# Designing a minibinder for UPF0235 protein D7H99_01040

The target is UPF0235 protein D7H99_01040, an archaeal protein, and the sequence used here may be one domain of it. Its binding site combines a strand near the N-terminus, neighbouring loops and one face of the C-terminal helix.

Target sequence: MTLDGQAILHVKVHPAAKEEGIIGYNEWSGELKIAVKAIAEGGKANKALIHVISKSFNLPKEAVEITTGLKLKSKKVKLSTTDIQQIKDIIERKLA

Starting binder, 84 residues: MKLNISFESKNLELAIETTRKAIKQGWNVKSVEEKEEEEEEEEEDGREYFIITFISDAPYDEEFNEKVIKYLEKKLEERKKRSQ

This is the structural model for those sequences.
């Protein structure tokens, strides 16, 4: 289902990591740091990123779309939600 | 935590509501962008959409936050005049 508005995460992907998940944020760029085990090859890291975000924010995979930076580590990811504060609260709990 | 989260919408009422809510919850507006979506041949009037970027836990900037709200409200009023 397409919402009338969407939240956009600003993320920096760290591929080929030992563990997956939200691992931090960069206070200078405002980017969320997300690690994935997949290598940055053939869209593997992108698929892993969608999975990590889907699980982290309890959204179906269909609610998560990479719209900018498909070939870059800095990406913008649309979420089918309008609750900006809930996104922050989830991130804070995972980094606590 | 100075996290950037953006909100994208063609619905100016929703954009204004979302922005006011985020400000009330302690976010500051970092920027607003007006974008025009590429038009399909069937749609004569392209409809602009807006991306508002919020930053958490930054120093409160009431003046800029209100300036963005006024800007969005002006855009909504202009859109209403076009539809009359």
């Amino acid at each position: 289902m397409t919402l009338d508005g969407q939240a956009i995460l600003h993320v920096k992907v760290h591929p080929a990591a030992k563990e997956e998940g939200i691992i931090g944020y960069n206070e200078w760029s405002g980017e969320l740091k997300i690690a994935v085990k997949a290598i940055a090859e053939g869209g593997k890291a992108n698929k892993a990123l969608i999975h990590v975000i889907s699980k982290s924010f309890n959204l179906p995979k269909e609610a998560v779309e990479i719209t900018t930076g498909l070939k870059l580590k800095s990406k913008k990811v649309k979420l089918s939600t309008t609750d900006i504060q809930q996104i922050k609260d989830i991130i804070e709990r995972k980094l606590a | 935590m100075k996290l950037n989260i953006s909100f994208e919408s063609k619905n100016l009422e929703l954009a204004i509501e979302t922005t006011r809510k985020a400000i009330k919850q302690g976010w500051n507006v970092k920027s607003v962008e007006e974008k025009e979506e590429e038009e399909e041949e069937e749609e004569e009037d392209g409809r602009e959409y807006f991306i508002i970027t919020f930053i958490s836990d930054a120093p409160y900037d009431e003046e800029f936050n209100e300036k963005v709200i006024k800007y969005l409200e002006k855009k909504l009023e202009e859109r209403k005049k076009r539809s009359q």

All structures and binding effects here are computed, and however plausible, none has been measured.

The binder's first strand pairs with the target's strand at Gln6 and Ile8, while binder Ile5, Phe7 and Trp27 lean on target Ile84. Each round mutates the parent sequence, the best binder so far, and a variant replaces it only if predicted to bind more strongly.

## Round 1: Lys2→Ile

Lys2, in the binder's N-terminal loop, rests against target Glu27. With isoleucine here, the design is expected to be an equally strong binder. Ile2 keeps the contact, which suggests that it depends little on lysine's positive charge.

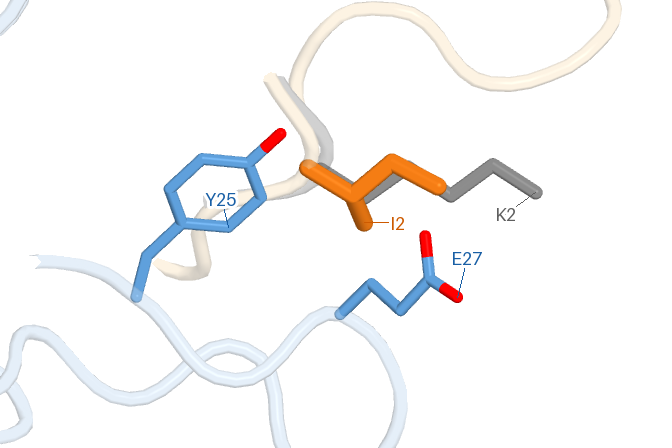
Binder Lys2→Ile beside target Tyr25 and Glu27, with the old side chain gray, the new one orange and target residues blue. Only one of the repeated predictions is pictured each time, with dashes for its possible hydrogen bonds; the text follows the consensus of the predictions, so the two can differ.

## Round 2: Lys2→Arg and Lys30→Arg

Binder Lys2 lies against target Glu27, while Lys30, in the second strand, has no lasting target contact. Expected binding hardly changes. Arg2 only grazes the target around Glu27, and Arg30 remains out of contact. Both swaps conserve charge, and neither finds a firm partner.

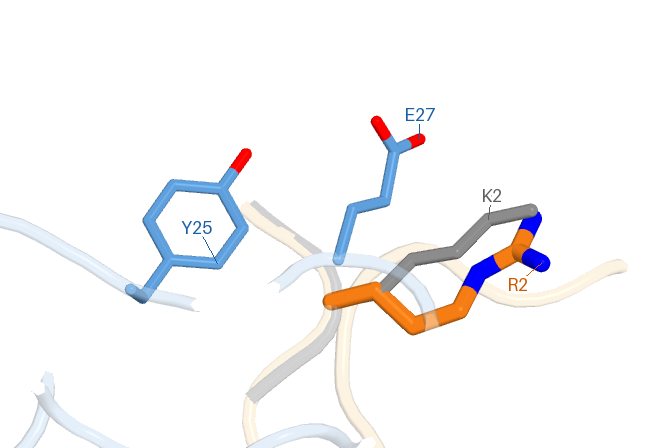
Binder Lys2→Arg near target Tyr25 and Glu27.

## Round 3: Glu8→His and Thr18→Leu

Glu8, on the binder's pairing strand, forms a salt bridge with target Lys78, touches Ile8 and shares a backbone hydrogen bond with Gln6. Thr18, in the first helix, just brushes target Thr82 and Ile84.

This variant is expected to be a weaker binder. His8 keeps the backbone bond and touches target Leu3 and Ile8, while Leu18 meets target Thr82. The lost salt bridge is a plausible cause, since histidine cannot supply a negative charge, but the two mutations are not tested separately.

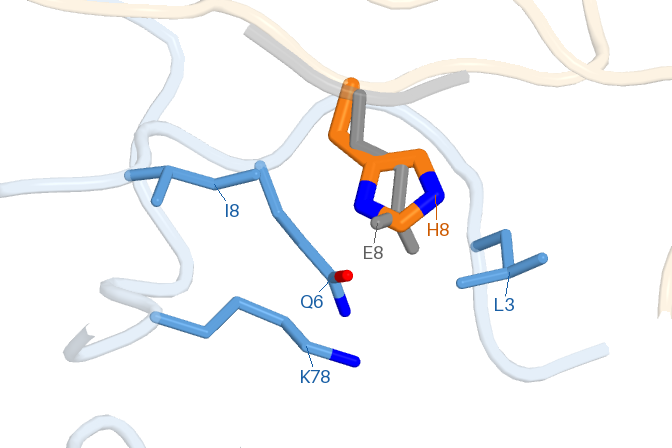
Binder Glu8→His among target Leu3, Gln6, Ile8 and Lys78.

## Round 4: Asn4→His and Ser56→Gln

Asn4, in the binder's first strand, touches target His10 and hydrogen-bonds to the backbone of Ser29 and Gly30. Ser56, in a loop, sits against target Lys88.

A weaker binder is expected from this pair. Gln56 still meets target Lys88, but His4 only skims the surface and makes no hydrogen bonds. Losing those bonds without replacement may be the cost, although Gln56 could contribute.

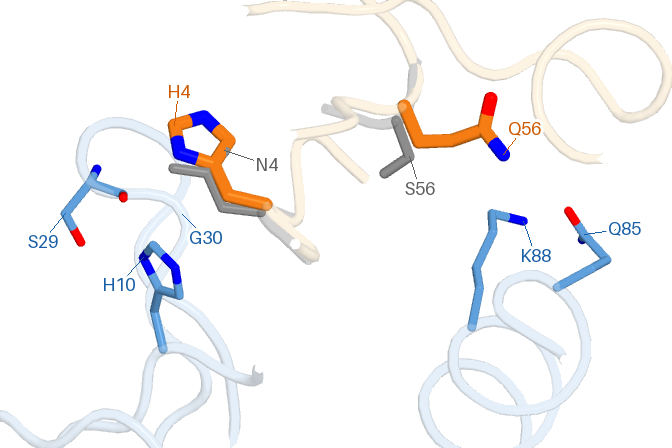
Binder Asn4→His and Ser56→Gln with target His10, Ser29, Gly30, Gln85 and Lys88.

## Round 5: Leu3→Tyr and Leu14→Arg

Binder Leu3, in the N-terminal loop, contacts target Leu32, and Leu14, in the first helix, contacts target Asp4. Together the mutations are expected to give a weaker binder.

Tyr3 adds contact with target Ile91 and a hydrogen bond to Glu92, but binder Met1 loses target Lys88 and Ile91. Arg14 scarcely reaches target Asp4, despite their opposite charges. Crowding by the ring or loss of Leu14's packing could be responsible.

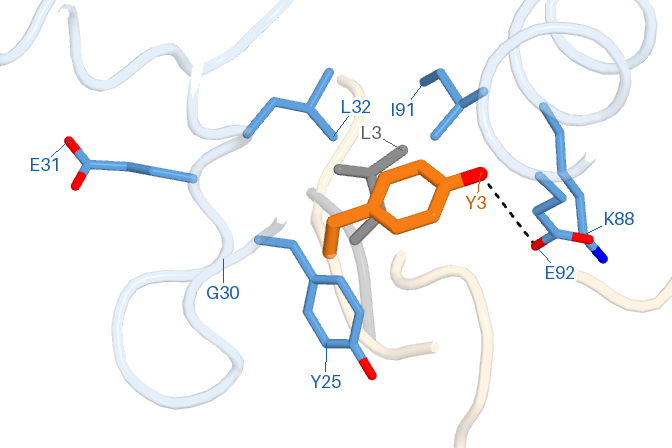
Binder Leu3→Tyr with target residues including Tyr25, Leu32, Ile91 and Glu92.

## Round 6: Gln25→Phe and Ile51→Phe

Gln25, in the binder's first helix, lies against target Gln85, and Ile51, in the third strand, grazes target Ile8. The design is expected to be neither a stronger nor a weaker binder. Phe25 keeps its neighbour and Phe51 settles onto target Ile8, so both rings seem to fit without a net benefit.

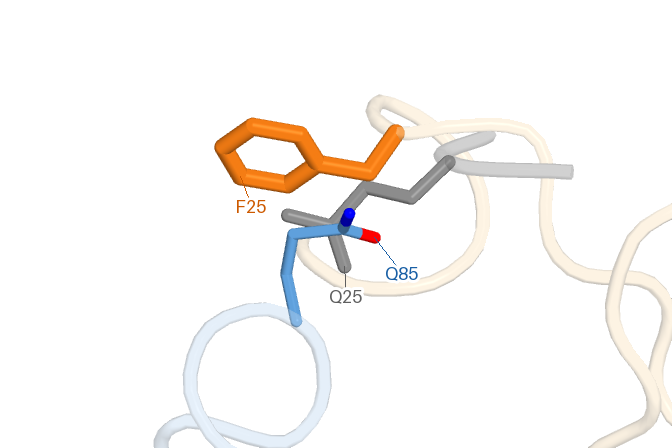
Binder Gln25→Phe beside target Gln85.

## Round 7: Asn4→Arg and Gln25→Glu

Binder Asn4 hydrogen-bonds to the target's backbone at Ser29 and Gly30, and binder Gln25 touches target Gln85. Predicted strength stays about level. Arg4 gives up those bonds but makes one to target His10, which may compensate. Glu25, similar in shape to glutamine, retains its contact.

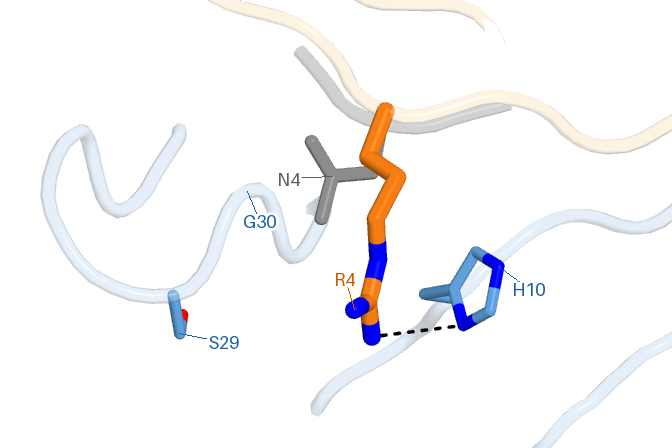
Binder Asn4→Arg with target His10, Ser29 and Gly30.

## Round 8: Asn11→Ala

Asn11, in the loop after the binder's first strand, touches and hydrogen-bonds to target Asp4. The alanine variant is expected to be a much weaker binder.

Ala11 merely brushes target Gly5, and the binder shifts on the target. A methyl group cannot replace the amide's hydrogen bond, so Asn11 probably helps position this end of the strand, or shapes the loop itself.

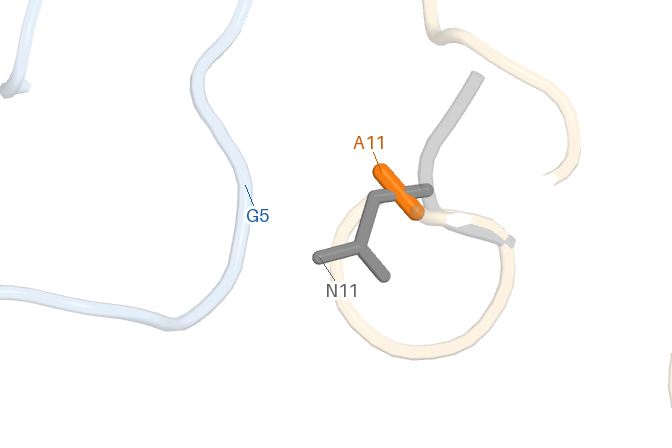
Binder Asn11→Ala near target Gly5, with the old binder laid onto the new pose.

## Round 9: Ser6→Ile

Binder Ser6 pairs with target Ile8 through the backbone, touches that residue and hydrogen-bonds to target His10. Isoleucine is expected to make a comparable binder. The His10 bond disappears while pairing and packing persist, suggesting that the hydroxyl is dispensable.

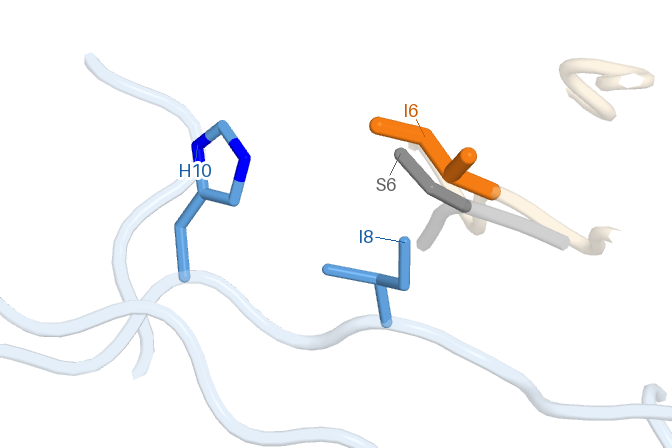
Binder Ser6→Ile with target Ile8 and His10.

## Round 10: Thr53→Ser and Ser56→Gln

Thr53, in the binder's third strand, has only glancing contact with target His10, and binder Ser56 touches target Lys88. Little change in binding is expected.

Ser53 falls out of contact. Gln56 hydrogen-bonds to target Gln85 and Lys88, but binder Asp57 loses its salt bridge to Lys88, so gain and loss may cancel. Tolerance of Gln56 here points toward His4 as the likelier problem in round 4.

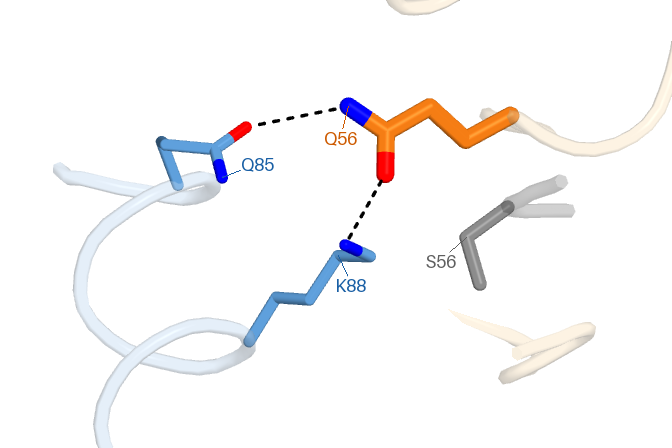
Binder Ser56→Gln with target Gln85 and Lys88.

## Round 11: Phe7→Leu and Trp27→Phe

On the binder's pairing strand, Phe7 contacts target Gly5, Gln6, Thr82 and Ile84. Binder Trp27, in a loop, covers target Ile84 and Lys88 and hydrogen-bonds to Gln85.

The expectation is a binder of similar strength. Leu7 retains only target Thr82, while Phe27 covers the same helix face without the hydrogen bond. Smaller hydrophobic side chains apparently suffice.

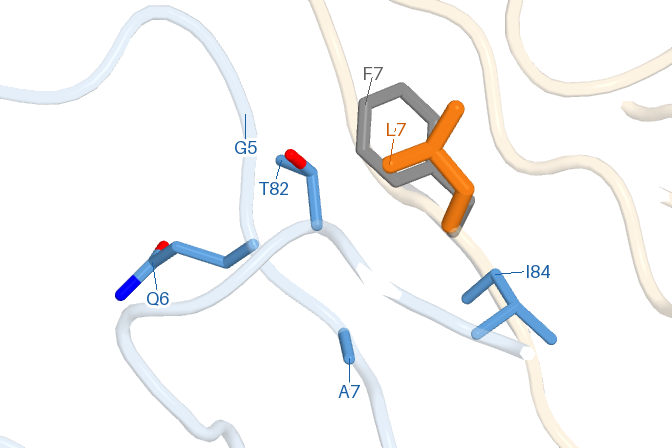
Binder Phe7→Leu among target Gly5, Gln6, Ala7, Thr82 and Ile84.

## Round 12: Ser9→Asn

Ser9, at the end of the binder's first strand, hydrogen-bonds to the backbone of target Asp4. Asparagine is expected to make this a far weaker binder.

Asn9 finds no stable partner, and the pose moves, bringing binder Glu8 near the like-charged target Asp4. The bond probably needs serine's short reach, which a larger polar group cannot reproduce.

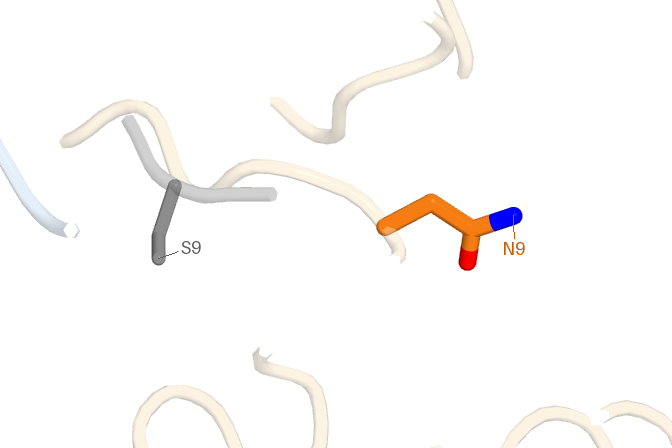
Binder Ser9→Asn, with the old binder laid onto the new pose and no target residue close enough to draw.

## Round 13: Ala58→Val

Ala58 sits in a binder loop and has no persistent contact with the target. The valine variant is expected to be a stronger binder, and it becomes the parent sequence.

Val58 makes no steady contact either, but the binder's N-terminus rearranges. Lys2 gains a backbone hydrogen bond to target Glu27, Leu3 trades target Leu32 for Tyr25 and Lys88, and Met1 leaves target Lys88 and Ile91. Similar shifts occur in variants with no predicted gain, so the contacts do not explain the result. Valine may help by steadying the binder's own fold.

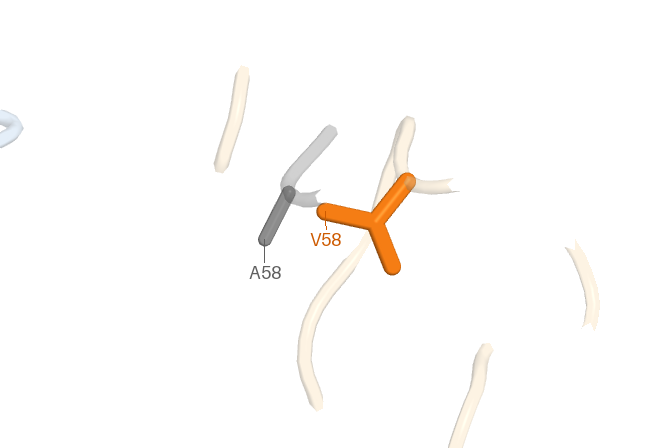
Binder Ala58→Val, with no target residue close enough to draw.

## Round 14: Gln25→Asn

In the new parent sequence, binder Gln25 still touches target Gln85. Shortening it is expected to yield a weaker binder. Asn25 keeps the contact, so the interface offers no clear explanation. Asparagine's poor fit to helices may matter, since phenylalanine and glutamate, both tolerated in double mutants, suit helices better.

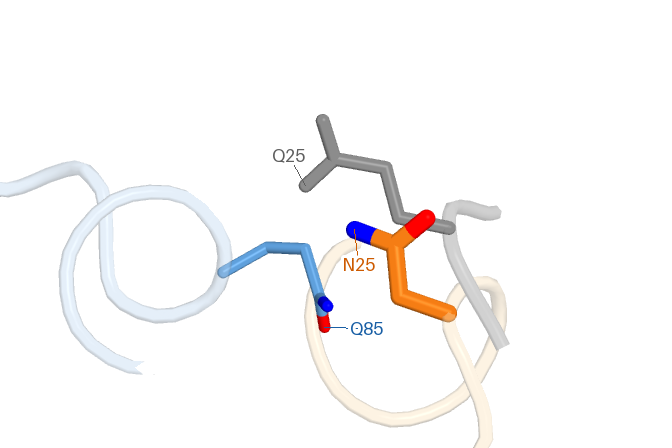
Binder Gln25→Asn beside target Gln85.

## Round 15: Glu66→Lys

Glu66, in the binder's second helix, has no regular target partner. Reversing its charge leaves expected binding essentially unchanged. Lys66 also stays clear of the target, which probably explains the indifference.

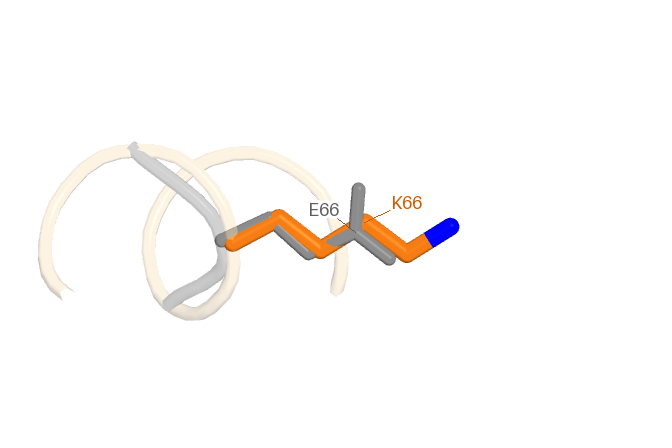
Binder Glu66→Lys, with no target residue within drawing range.

## Round 16: Asn4→Arg and Ser6→Ala

Binder Asn4 now makes a backbone hydrogen bond to target Tyr25, while binder Ser6 pairs with and touches target Ile8. This combination is expected to be a stronger binder, and both mutations join Val58 in the parent sequence.

Arg4 keeps the Tyr25 bond and adds hydrogen bonds to the backbone of target Glu27 and Trp28. Ala6 preserves the contacts with target Ile8. Arginine's long side chain, rich in hydrogen-bond donors, plausibly suits the loop's carbonyls. Neither mutation is isolated, however, and Arg4 brought no predicted gain in round 7, with a different parent sequence and partner mutation.

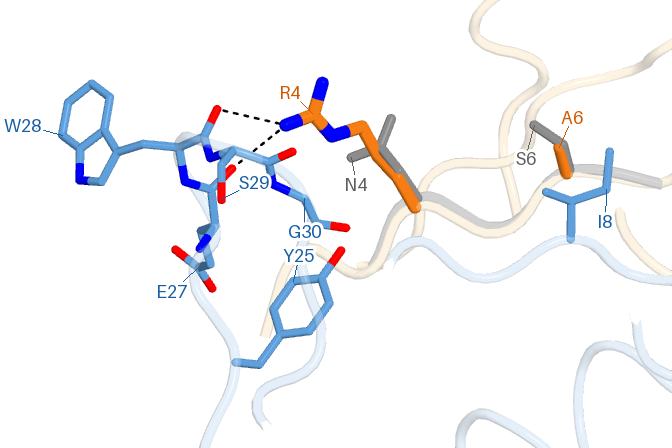
Binder Asn4→Arg and Ser6→Ala with target Ile8, Tyr25 and the Glu27 to Gly30 segment.

## Round 17: Lys2→Ile and Gln25→Glu

Binder Lys2 touches target Glu27 and bonds to it through the backbone, and binder Gln25 meets target Gln85. The variant is expected to be about as strong a binder as the parent sequence.

Ile2 keeps only the backbone bond. Glu25 sits near the like-charged target Asp83, while binder Lys21 forms a salt bridge with that aspartate, perhaps offsetting the repulsion.

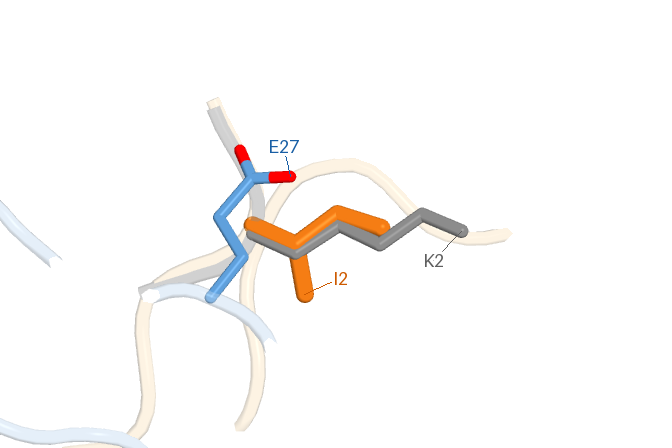
Binder Lys2→Ile beside target Glu27.

## Round 18: Ser9→Glu

Binder Ser9 still hydrogen-bonds to the backbone of target Asp4. With glutamate, a much weaker binder is expected. Glu9 holds no contact, and the pose shifts. Neutral asparagine behaved similarly, so extra size and the lost hydroxyl are likelier causes than charge alone.

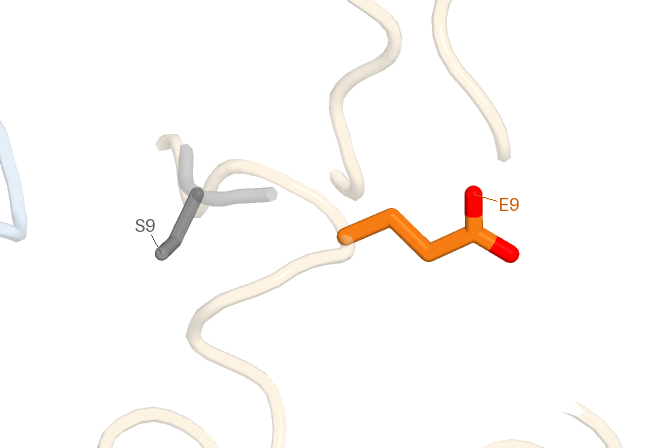
Binder Ser9→Glu, with the old binder laid onto the new pose and no target residue near enough to draw.

## Round 19: Lys21→Arg and Gln25→Glu

Both positions lie in the binder's first helix, where Lys21 has no steady target contact and Gln25 touches target Gln85. No appreciable change in binding is expected. Arg21 forms a salt bridge with target Asp83, but Glu25 puts a negative charge near the same residue, and the effects may balance.

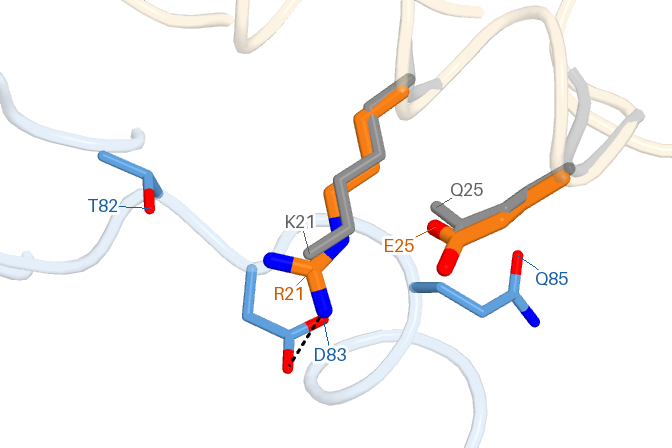
Binder Lys21→Arg and Gln25→Glu with target Thr82, Asp83 and Gln85.

## The final design and what the target wants

The best design is the parent sequence from round 16, carrying Asn4→Arg, Ser6→Ala and Ala58→Val. It is expected to be a much stronger binder than the starting design, and its interface is predicted with confidence.

Final binder: MKLRIAFESKNLELAIETTRKAIKQGWNVKSVEEKEEEEEEEEEDGREYFIITFISDVPYDEEFNEKVIKYLEKKLEERKKRSQ

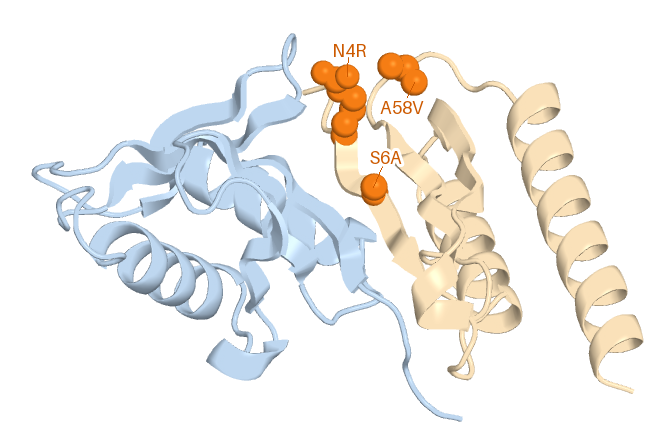
The final complex, with the target pale blue, the binder pale orange and side chains that differ from the start as orange spheres.

The predictions favor a binder strand that pairs with target Gln6 and Ile8 and is secured near target Asp4. Binder position 9 needs serine's small hydroxyl, and asparagine is preferred to alanine at 11, although its direct bond is absent from the final model. Glutamate at 8, facing target Lys78, appears worth keeping.

Hydrophobic side chains at binder positions 3, 5, 7 and 27 cover the target's helix, with some freedom of size at 7 and 27. The predictions also favor Arg4 together with Ala6, the arginine reaching the target's Glu27 and Trp28 backbone, and valine at 58, away from direct contact.

The clearest changes to avoid are larger residues at binder position 9 and alanine at 11, followed by asparagine at 25. His4, His8 with Leu18, and Tyr3 with Arg14 are also disfavored, though only tested in pairs. Extra contacts or salt bridges at the rim do not by themselves improve predicted binding.